# Mutations in a minibinder against a YgjP-like metallopeptidase domain

The target is a YgjP-like metallopeptidase domain-containing protein from Halobacillus.

Target sequence: MPVLKIEEDTINFSYYKKDDVSFVKIYLDNLNGVRVTAHTDKSEEDVKAFLRKKKNWLDEKWKKLHLDLYTENKLKENAKIAYLGRKYRLNIEETTSKEPGFTFHKGKFKFTCPHSLSKNNREQNFTQLMENWLQKKAEEKFPQLHKGAVMENDLYRLGVKTDSAIYLNWRLVKRSKQEISKVIEDLKQEKTY

Starting binder: MITKRELIREARRVAEKVIELLKKGDSKALRDLLKEVAKNPEFKDYVYDFMFENGRIFLFEFD

Structure prediction before any mutation:
């Protein structure tokens, strides 16, 4: 399966050739992501260059298909953060410590924020720490749902089944265990949406 | 003298036809239809929006 790297991002895509087409067809599989069909005279590198040009379009369309996974979380007291199919409230505490923190205890998230951080830096640290926490939970929870499940950070798919493993987009940890298991079952059956 | 509502309705119908022709592999009919669609840029935009909405498909030109 071809892989395109753009800056820090990775796009896995399936590539199909046809003789009697004058266009590039992009199909966004709801599960497996980007499928490209192009004329047989186009090389894999031609297709990669094309996808680089369409990065913003792909990002917009994919995120629109999966809004629940990409909705930005507000740095605001009592804002709700999705985890395992439920939404939990955020508590924000200011601290004299130099280190910001993000924890989950008794059904509440807490962001501890140094007084010295600017507004922009507070938001950046919050987002980074929250996503790191969720990714860590994905690493923990996905194997519990299916032996051999591995979290990944591909931009434009929910997951993929390989001969050795099932890879799952870490953002799926925001959905219920039942919904995550449905994605796993669909991948095992090689379903397309 | 087609209204915007009528244009959108026709674009939805044509988008469904494009998806059908893609499934059948009827390359000649598809080329002919896309040629007609391209004559009106506003109509083309609606057709392509509905192709994506209904089929998650988008067609691009390399150039």
């Amino acid at each position: 399966m071809p892989v395109l790297k753009i800056e820090e991002d990775t796009i896995n895509f399936s590539y199909y050739k046809k003789d009697d087409v004058s266009f590039v067809k992009i199909y966004l599989d709801n599960l497996n992501g980007v499928r490209v069909t192009a004329h047989t005279d186009k090389s894999e590198e031609d297709v990669k260059a094309f996808l680089r040009k369409k990065k913003n379009w792909l990002d917009e369309k994919w995120k629109k298909l999966h809004l629940d996974l990409y909705t930005e979380n507000k740095l605001k007291e009592n804002a709700k953060i999705a985890y395992l199919g439920r939404k939990y409230r955020l508590n924000i505490e200011e601290t004299t410590s130099k280190e910001p923190g993000f924890t989950f205890h008794k059904g509440k998230f807490k962001f501890t924020c140094p007084h010295s951080l600017s507004k922009n830096n507070r938001e950046q640290n919050f987002t980074q720490l929250m996503e790191n926490w969720l990714q860590k939970k994905a690493e923990e929870k996905f194997p519990q749902l299916h032996k051999g499940a591995v979290m990944e950070n591909d931009l434009y798919r929910l997951g993929v089944k390989t001969d050795s493993a099932i890879y799952l987009n870490w953002r799926l940890v925001k959905r219920s265990k039942q919904e995550i298991s449905k994605v796993i079952e669909d991948l095992k059956q090689e379903k397309t949406y | 003298m087609i209204t915007k509502r009528e244009l959108i309705r026709e674009a939805r119908r044509v988008a469904e036809k494009v998806i059908e022709l893609l499934k059948k592999g009827d390359s000649k009919a598809l080329r002919d239809l896309l040629k007609e669609v391209a004559k009106n840029p506003e109509f083309k935009d609606y057709v392509y929006d509905f192709m994506f909405e209904n089929g998650r498909i988008f067609l691009f030109e390399f150039d």

All structures here are computed, and every verdict on binding is a prediction drawn from them rather than a measurement.

## The binder's second helix and strand

When introduced into the starting binder, S27H/L34Y/I57L is predicted to impair binding. Originally, binder Ser27 in the second helix hydrogen-bonds to target Asp20, binder Leu34 grazes target Phe23, and binder Ile57, in the loop before the strand, rests against target Lys25. The mutant has no reliably placed complex, so its new contacts are unknown. The starting design remains the current lead.

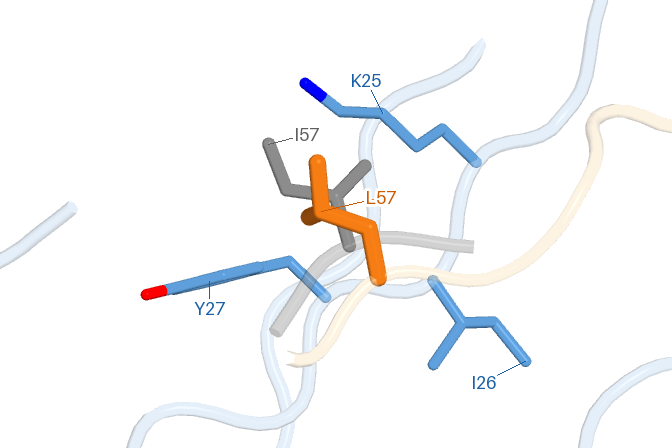
Close-up of I57L near target Lys25, Ile26 and Tyr27, with the old side chain in gray, the new one in orange and target residues in blue. Only one of the repeated predictions is pictured each time, with dashes for its possible hydrogen bonds; the discussion ignores those that don't recur across predictions.

E61R, in the binder's strand, seems to hurt predicted binding. Binder Glu61 only brushes target Phe50 in the starting design, yet reversing its charge leaves the docking uncertain. That faint contact does not explain the loss, and the lead is unchanged.

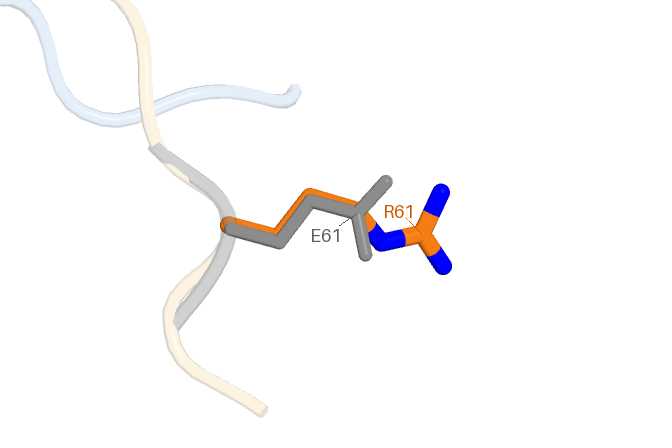
Close-up of E61R, with no target residue near enough to be drawn.

With the current lead as the baseline, S27H/I57R/F60I raises predicted affinity. Binder His27 gives up the serine's hydrogen bonds to target Asp20 and packs against target Val21 and Phe23. Where isoleucine touched only target Lys25, binder Arg57 hydrogen-bonds to target Tyr27, Leu28 and Tyr193 and lies against target Leu28 and Leu65. Arginine suits such a site, offering both a long nonpolar stem and several hydrogen-bond donors. Binder Phe60 had faced target Ile26, Phe50, Lys54 and Trp57, whereas Ile60 faces target Phe23 and Lys25.

The strand has slipped by one residue. Target Leu28, Ile26 and Val24, formerly paired through the backbone with binder positions 56, 58 and 60, now pair with 57, 59 and 61. Binder Asp49 also gains a salt bridge to target Lys61, while binder Lys44 comes near the like-charged target Lys54. The new alignment may underlie the gain, but no single mutation can be credited. This mutant becomes the current lead.

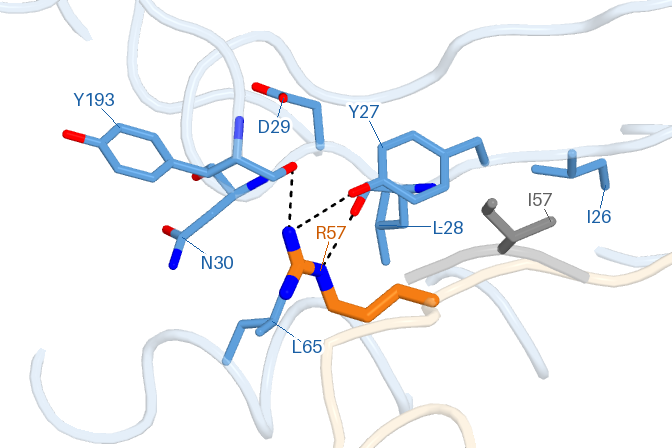
Close-up of I57R with target Tyr27, Leu28, Leu65, Tyr193 and neighboring residues.

If the lead undergoes R31H/M51I, its complex is expected to form much less readily. Binder Arg31 lies at the fringe of target Ser22, and binder Met51, in the third helix, has no persistent target contact. The mutant cannot be placed with confidence. A β-branched isoleucine could disturb the helix, but the contacts offer no explanation. Neither mutation is kept.

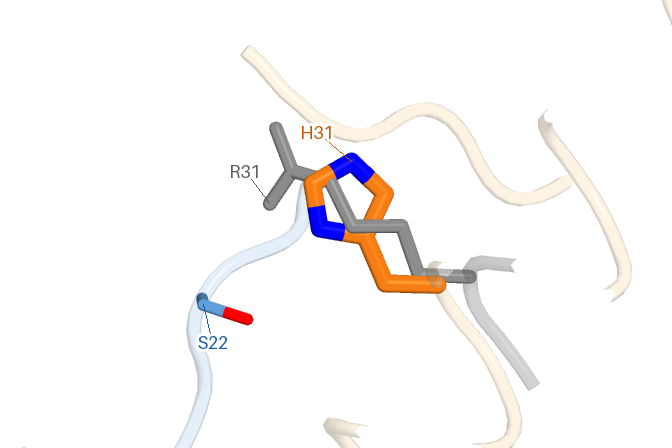
Close-up of R31H with target Ser22.

## The strand and its flanking residues

Introducing G55I/E61W is predicted to impair binding severely. Binder Gly55 sits in the loop near target Tyr27. Binder Glu61, in the shifted strand, pairs with the backbone of target Val24, packs against target Phe50 and forms salt bridges with target Lys53 and Lys54. The mutant has no dependable docking. Tryptophan cannot supply those salt bridges, and isoleucine may restrict a loop that needs glycine's flexibility. The lead stands.

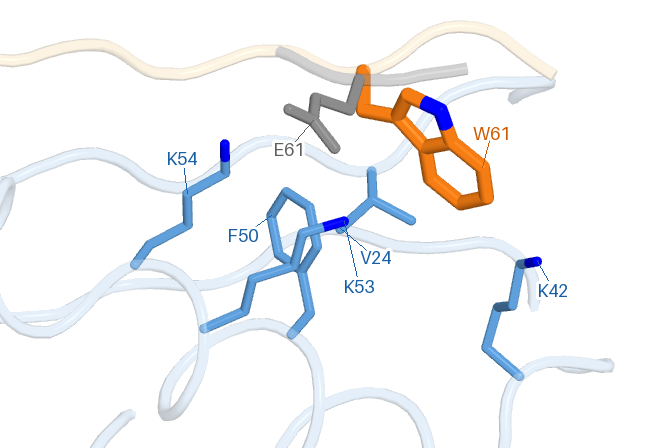
Close-up of E61W with target Val24, Lys42, Phe50, Lys53 and Lys54.

L22R/F58L/I60G appears to hurt modelled binding badly. In the lead, binder Leu22 of the first helix and Ile60 both cover target Phe23, Ile60 also meets target Lys25, and binder Phe58 lies against target Lys25 and Tyr27. No reliable complex emerges for the mutant. Together the mutations strip nonpolar surface from this patch and put a positive charge near a target lysine, either of which could account for the loss. All three are dropped.

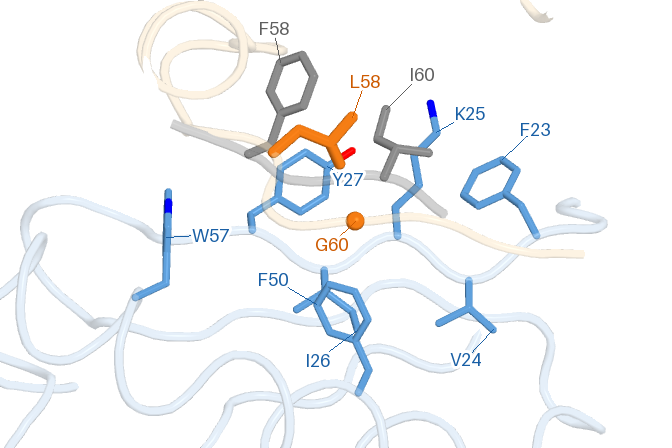
Close-up of F58L/I60G with target Phe23, Lys25, Tyr27 and surrounding residues.

Relative to the current lead, F62W/D63L raises predicted affinity. At the binder's C-terminus, Trp62 retains the phenylalanine's packing against target Ser22 and Phe23 and adds a hydrogen bond to Ser22. Binder Leu63 trades the aspartate's salt bridge with target Lys42 for packing against target Val24 and Phe50. Binder Glu61 loses its bridge to target Lys53 but keeps the one to Lys54. The added nonpolar contact and hydrogen bond plausibly outweigh the two lost charge pairs, although the mutations are not tested separately. Both are carried forward in the new lead.

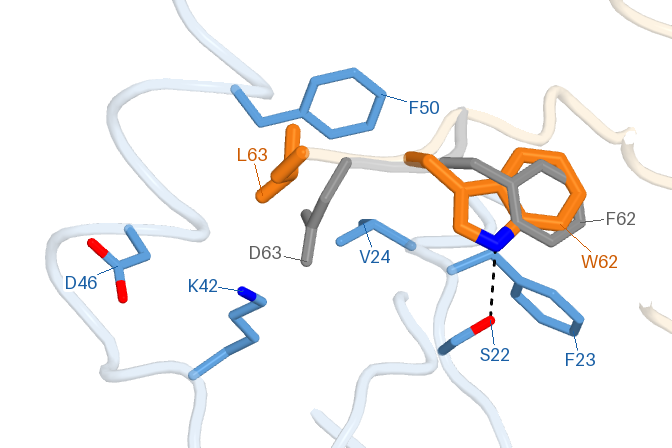
Close-up of F62W/D63L with target Ser22, Phe23, Val24, Lys42, Asp46 and Phe50.

With F52Y/F58K/E61H, the complex is predicted to form far less readily. Binder Phe52 in the third helix normally packs against target Leu28 and Lys61, and tyrosine adds a polar hydroxyl there. Binder Lys58 puts a positive charge where an aromatic ring met target Lys25 and Tyr27, and binder His61 removes the negative partner of target Lys54. The mutant's position is unresolved, leaving each of these a possible cause. The lead is retained.

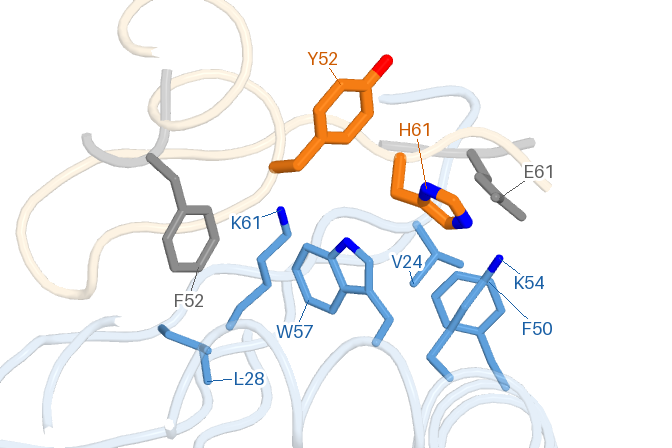
Close-up of F52Y/E61H with target Val24, Leu28, Phe50, Lys54, Trp57 and Lys61.

In the current lead, L22E/E61L is predicted to weaken binding greatly. Binder Glu22 forms a salt bridge with target Lys25 in place of the leucine's packing against target Phe23. Binder Leu61 preserves the backbone pairing with target Val24 and the contact with target Phe50, but not the bridge to target Lys54. Binder Trp62 also loses its hold on target Ser22, which Leu63 now engages. The new interactions apparently fail to repay these losses, and the mutant is discarded.

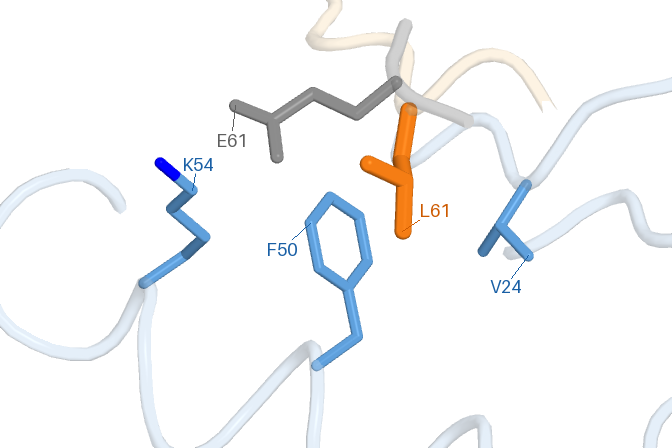
Close-up of E61L with target Val24, Phe50 and Lys54.

F52Q/L59F/L63I seems to hurt predicted binding considerably. Binder Gln52 loses the phenylalanine's contacts with target Leu28 and Lys61. Binder Phe59 keeps the leucine's contacts with target Ile26, Lys54 and Trp57 and adds Phe50, while binder Ile63 stays on target Val24 and Phe50 and adds Lys42. The binder shifts, however, and its Arg57 loses a hydrogen bond to the backbone of target Leu28 and its packing against target Leu65. Weaker anchoring around target Leu28 may outweigh the gains farther along the strand. The lead is unchanged.

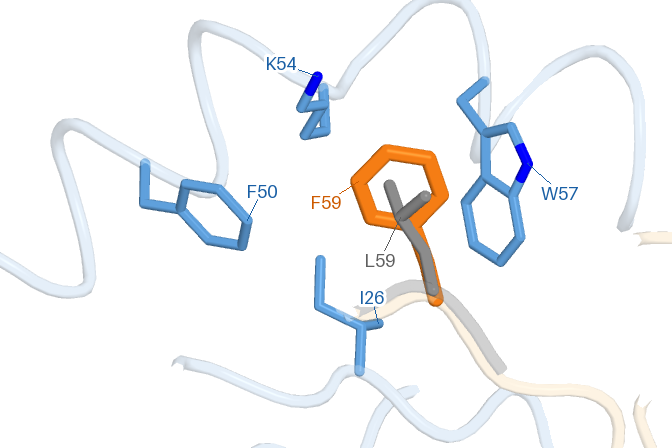
Close-up of L59F with target Ile26, Phe50, Lys54 and Trp57.

## The binder's first helix

Against the current lead, V18A raises predicted affinity. Neither valine nor alanine at this binder position makes a lasting target contact. Elsewhere, binder Arg57 gains packing against target Tyr27, and binder Lys44 no longer sits close to target Lys54. The effect is presumably indirect, perhaps because the smaller, helix-favoring alanine lets the binder settle differently. V18A joins the lead.

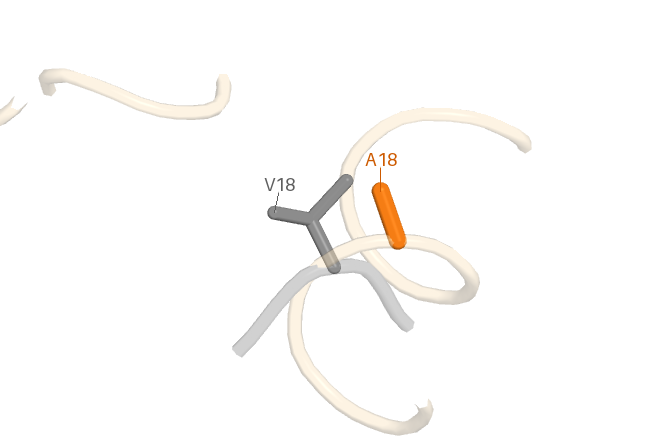
Close-up of V18A, with no target residue within drawing range.

If the binder undergoes L22D, the complex is expected to form much less readily. Like the earlier glutamate, binder Asp22 exchanges packing against target Phe23 for a salt bridge with target Lys25. This single mutation suggests that nonpolar contact is worth more here than a charge pair, though aspartate's poor fit in helices may contribute. Leu22 is kept.

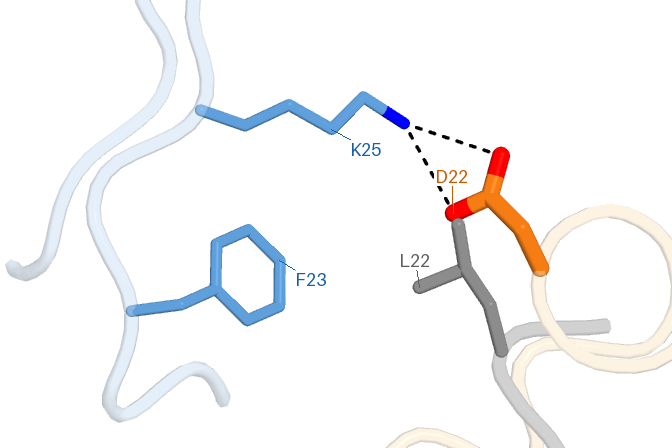
Close-up of L22D with target Phe23 and Lys25.

Adding K4R/L22D/E61L to the lead is predicted to impair binding sharply. Binder Lys4 has no stable target contact, while the other two mutations remove the leucine against target Phe23 and the glutamate paired with target Lys54. No trustworthy complex results. L22D is already damaging alone, so little can be inferred about K4R, and none of the three is adopted.

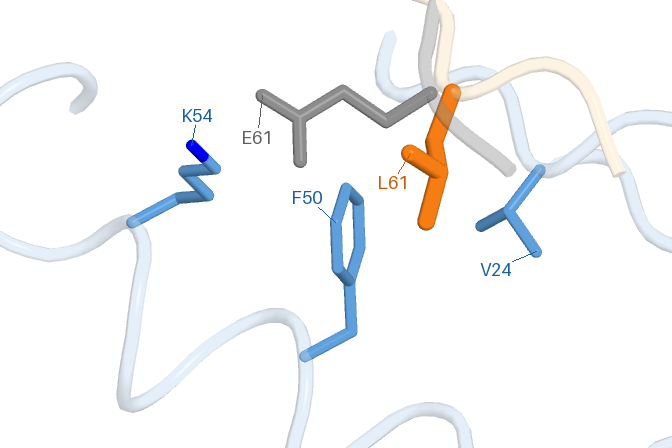
Close-up of E61L beside target Val24, Phe50 and Lys54.

## Loops, third helix and strand

K23R/R57L/W62P appears very harmful to modelled binding. Binder Lys23 makes no consistent target contact, but binder Arg57 and Trp62 hold opposite ends of the strand. Leucine lacks the side-chain donors that Arg57 offers around target Tyr27, Leu28 and Tyr193. Proline lacks both the broad ring that covers target Ser22 and Phe23 and a hydrogen-bond donor. The mutant's docking is uncertain, possibly because both ends loosen, and the lead stands.

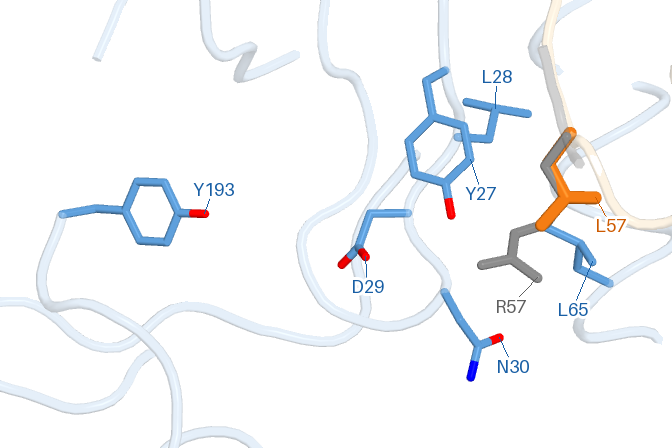
Close-up of R57L with target Tyr27, Leu28, Asp29, Asn30, Leu65 and Tyr193.

With the current lead as the baseline, D49E/R56H/W62Q lowers predicted affinity markedly. Binder Asp49 forms a salt bridge with target Lys61, and glutamate keeps the charge but lengthens its reach. Binder Arg56 only skims target Tyr27. Glutamine at binder position 62 could still hydrogen-bond, but has no aromatic surface for target Phe23. That loss is a plausible cause, though without a reliable complex it cannot be singled out. The mutations are not kept.

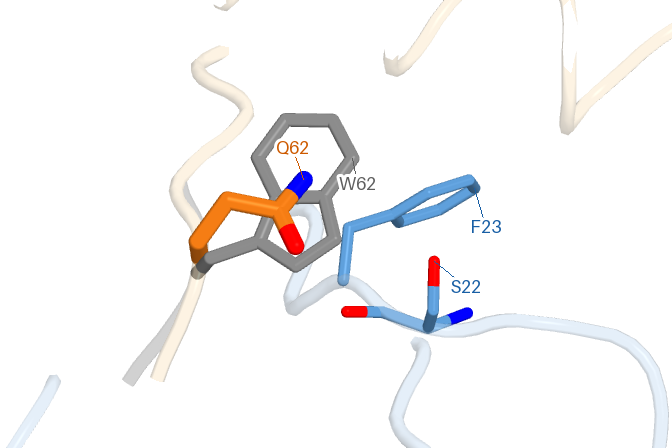
Close-up of W62Q with target Ser22 and Phe23.

After R56E/F58I/E61K, the complex is predicted to form far less readily. The mutations reverse the binder's charge at the edge of target Tyr27, remove the ring lying against target Lys25 and Tyr27, and substitute a lysine for the partner of target Lys54. The mutant has no well-defined placement. Repulsion between the two lysines may contribute, and the lead is retained.

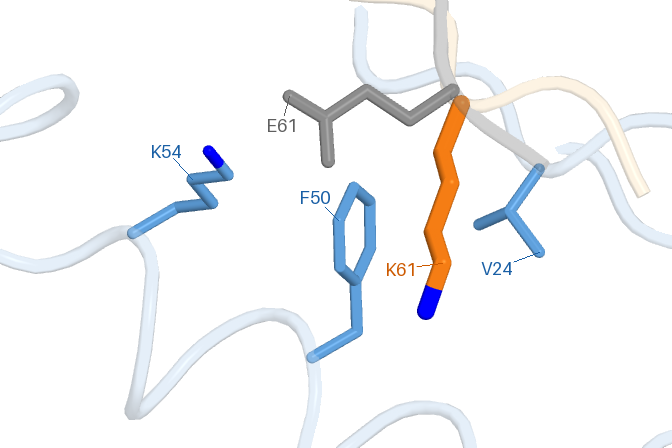
Close-up of E61K with target Val24, Phe50 and Lys54.

Introduced alone, E61L is predicted to impair binding severely. Binder Glu61 combines backbone pairing to target Val24, packing against target Phe50 and a salt bridge to target Lys54, and the leucine mutant cannot be docked confidently. Since leucine preserved the first two in L22E/E61L, the missing negative charge is the likeliest cause. This fits the poor predictions for mutants carrying tryptophan, histidine or lysine here. Glu61 stays.

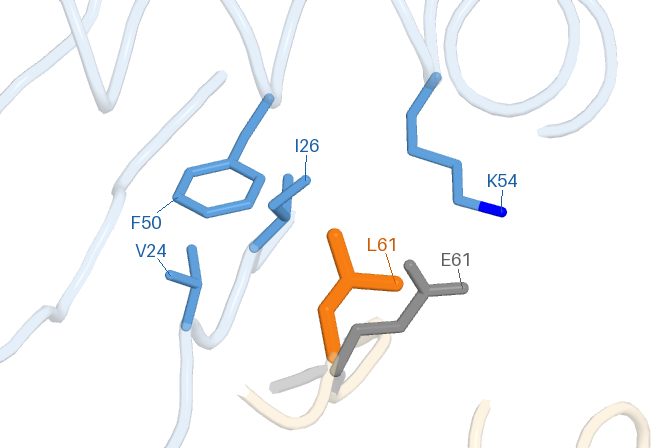
Close-up of E61L with target Val24, Ile26, Phe50 and Lys54.

D45N/E61L also seems to hurt predicted binding badly. Binder Asp45, in the third helix, has no regular target contact, and the mutant again lacks a dependable complex. Losing the glutamate opposite target Lys54 is probably sufficient, and D45N brings no evident rescue. The lead is unchanged.

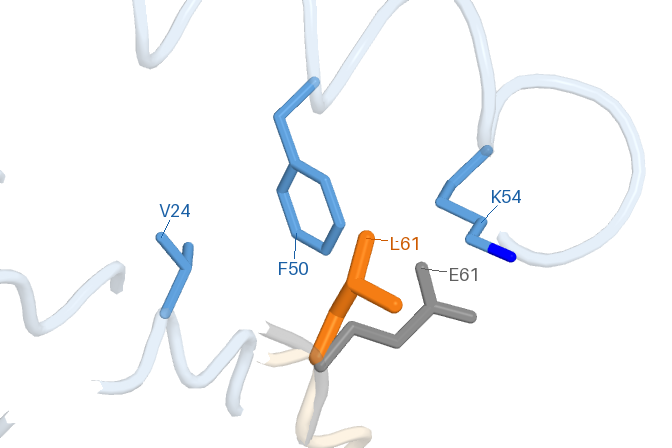
Close-up of E61L next to target Val24, Phe50 and Lys54.

## What the target favors in a binder

The best design overall carries V18A/S27H/I57R/F60I/F62W/D63L. It is predicted to bind far better than the starting binder, with a confidently modelled interface.

Final binder: MITKRELIREARRVAEKAIELLKKGDHKALRDLLKEVAKNPEFKDYVYDFMFENGRRFLIEWL

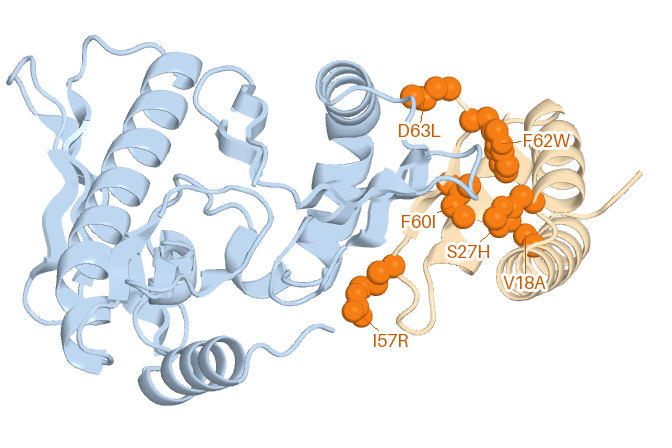
The whole final complex, with the target in pale blue, the binder in pale orange and side chains that differ from the start as orange spheres.

The predictions favor a binder that runs alongside the target's strand, with binder positions 57, 59 and 61 paired through the backbone to target Leu28, Ile26 and Val24. Position 57 suits arginine, which both packs and hydrogen-bonds around target Tyr27, Leu28 and Tyr193. Position 61 has the clearest requirement, a negative charge facing target Lys54, supplied here by glutamate.

Nonpolar and aromatic side chains fill both sides of this pairing. On one side, binder Leu22, His27, Phe58, Ile60 and Trp62 cover target Phe23, Lys25 and Tyr27, with Trp62 also hydrogen-bonding to target Ser22. On the other, binder Phe52, Leu59 and Leu63 meet target Val24, Leu28, Phe50 and Trp57, and binder Asp49 pairs with target Lys61. Away from the target, alanine is preferred to valine at binder position 18. Apart from positions 18, 22 and 61, these preferences rest on modelled contacts and grouped mutations.

The predictions argue against removing the charge of binder Glu61 or trading binder Leu22 for an acidic residue, even when a new salt bridge forms. With less certainty, they also disfavor replacing the binder's Arg57, its aromatic residues at 52, 58 and 62, or its nonpolar side chain at 60.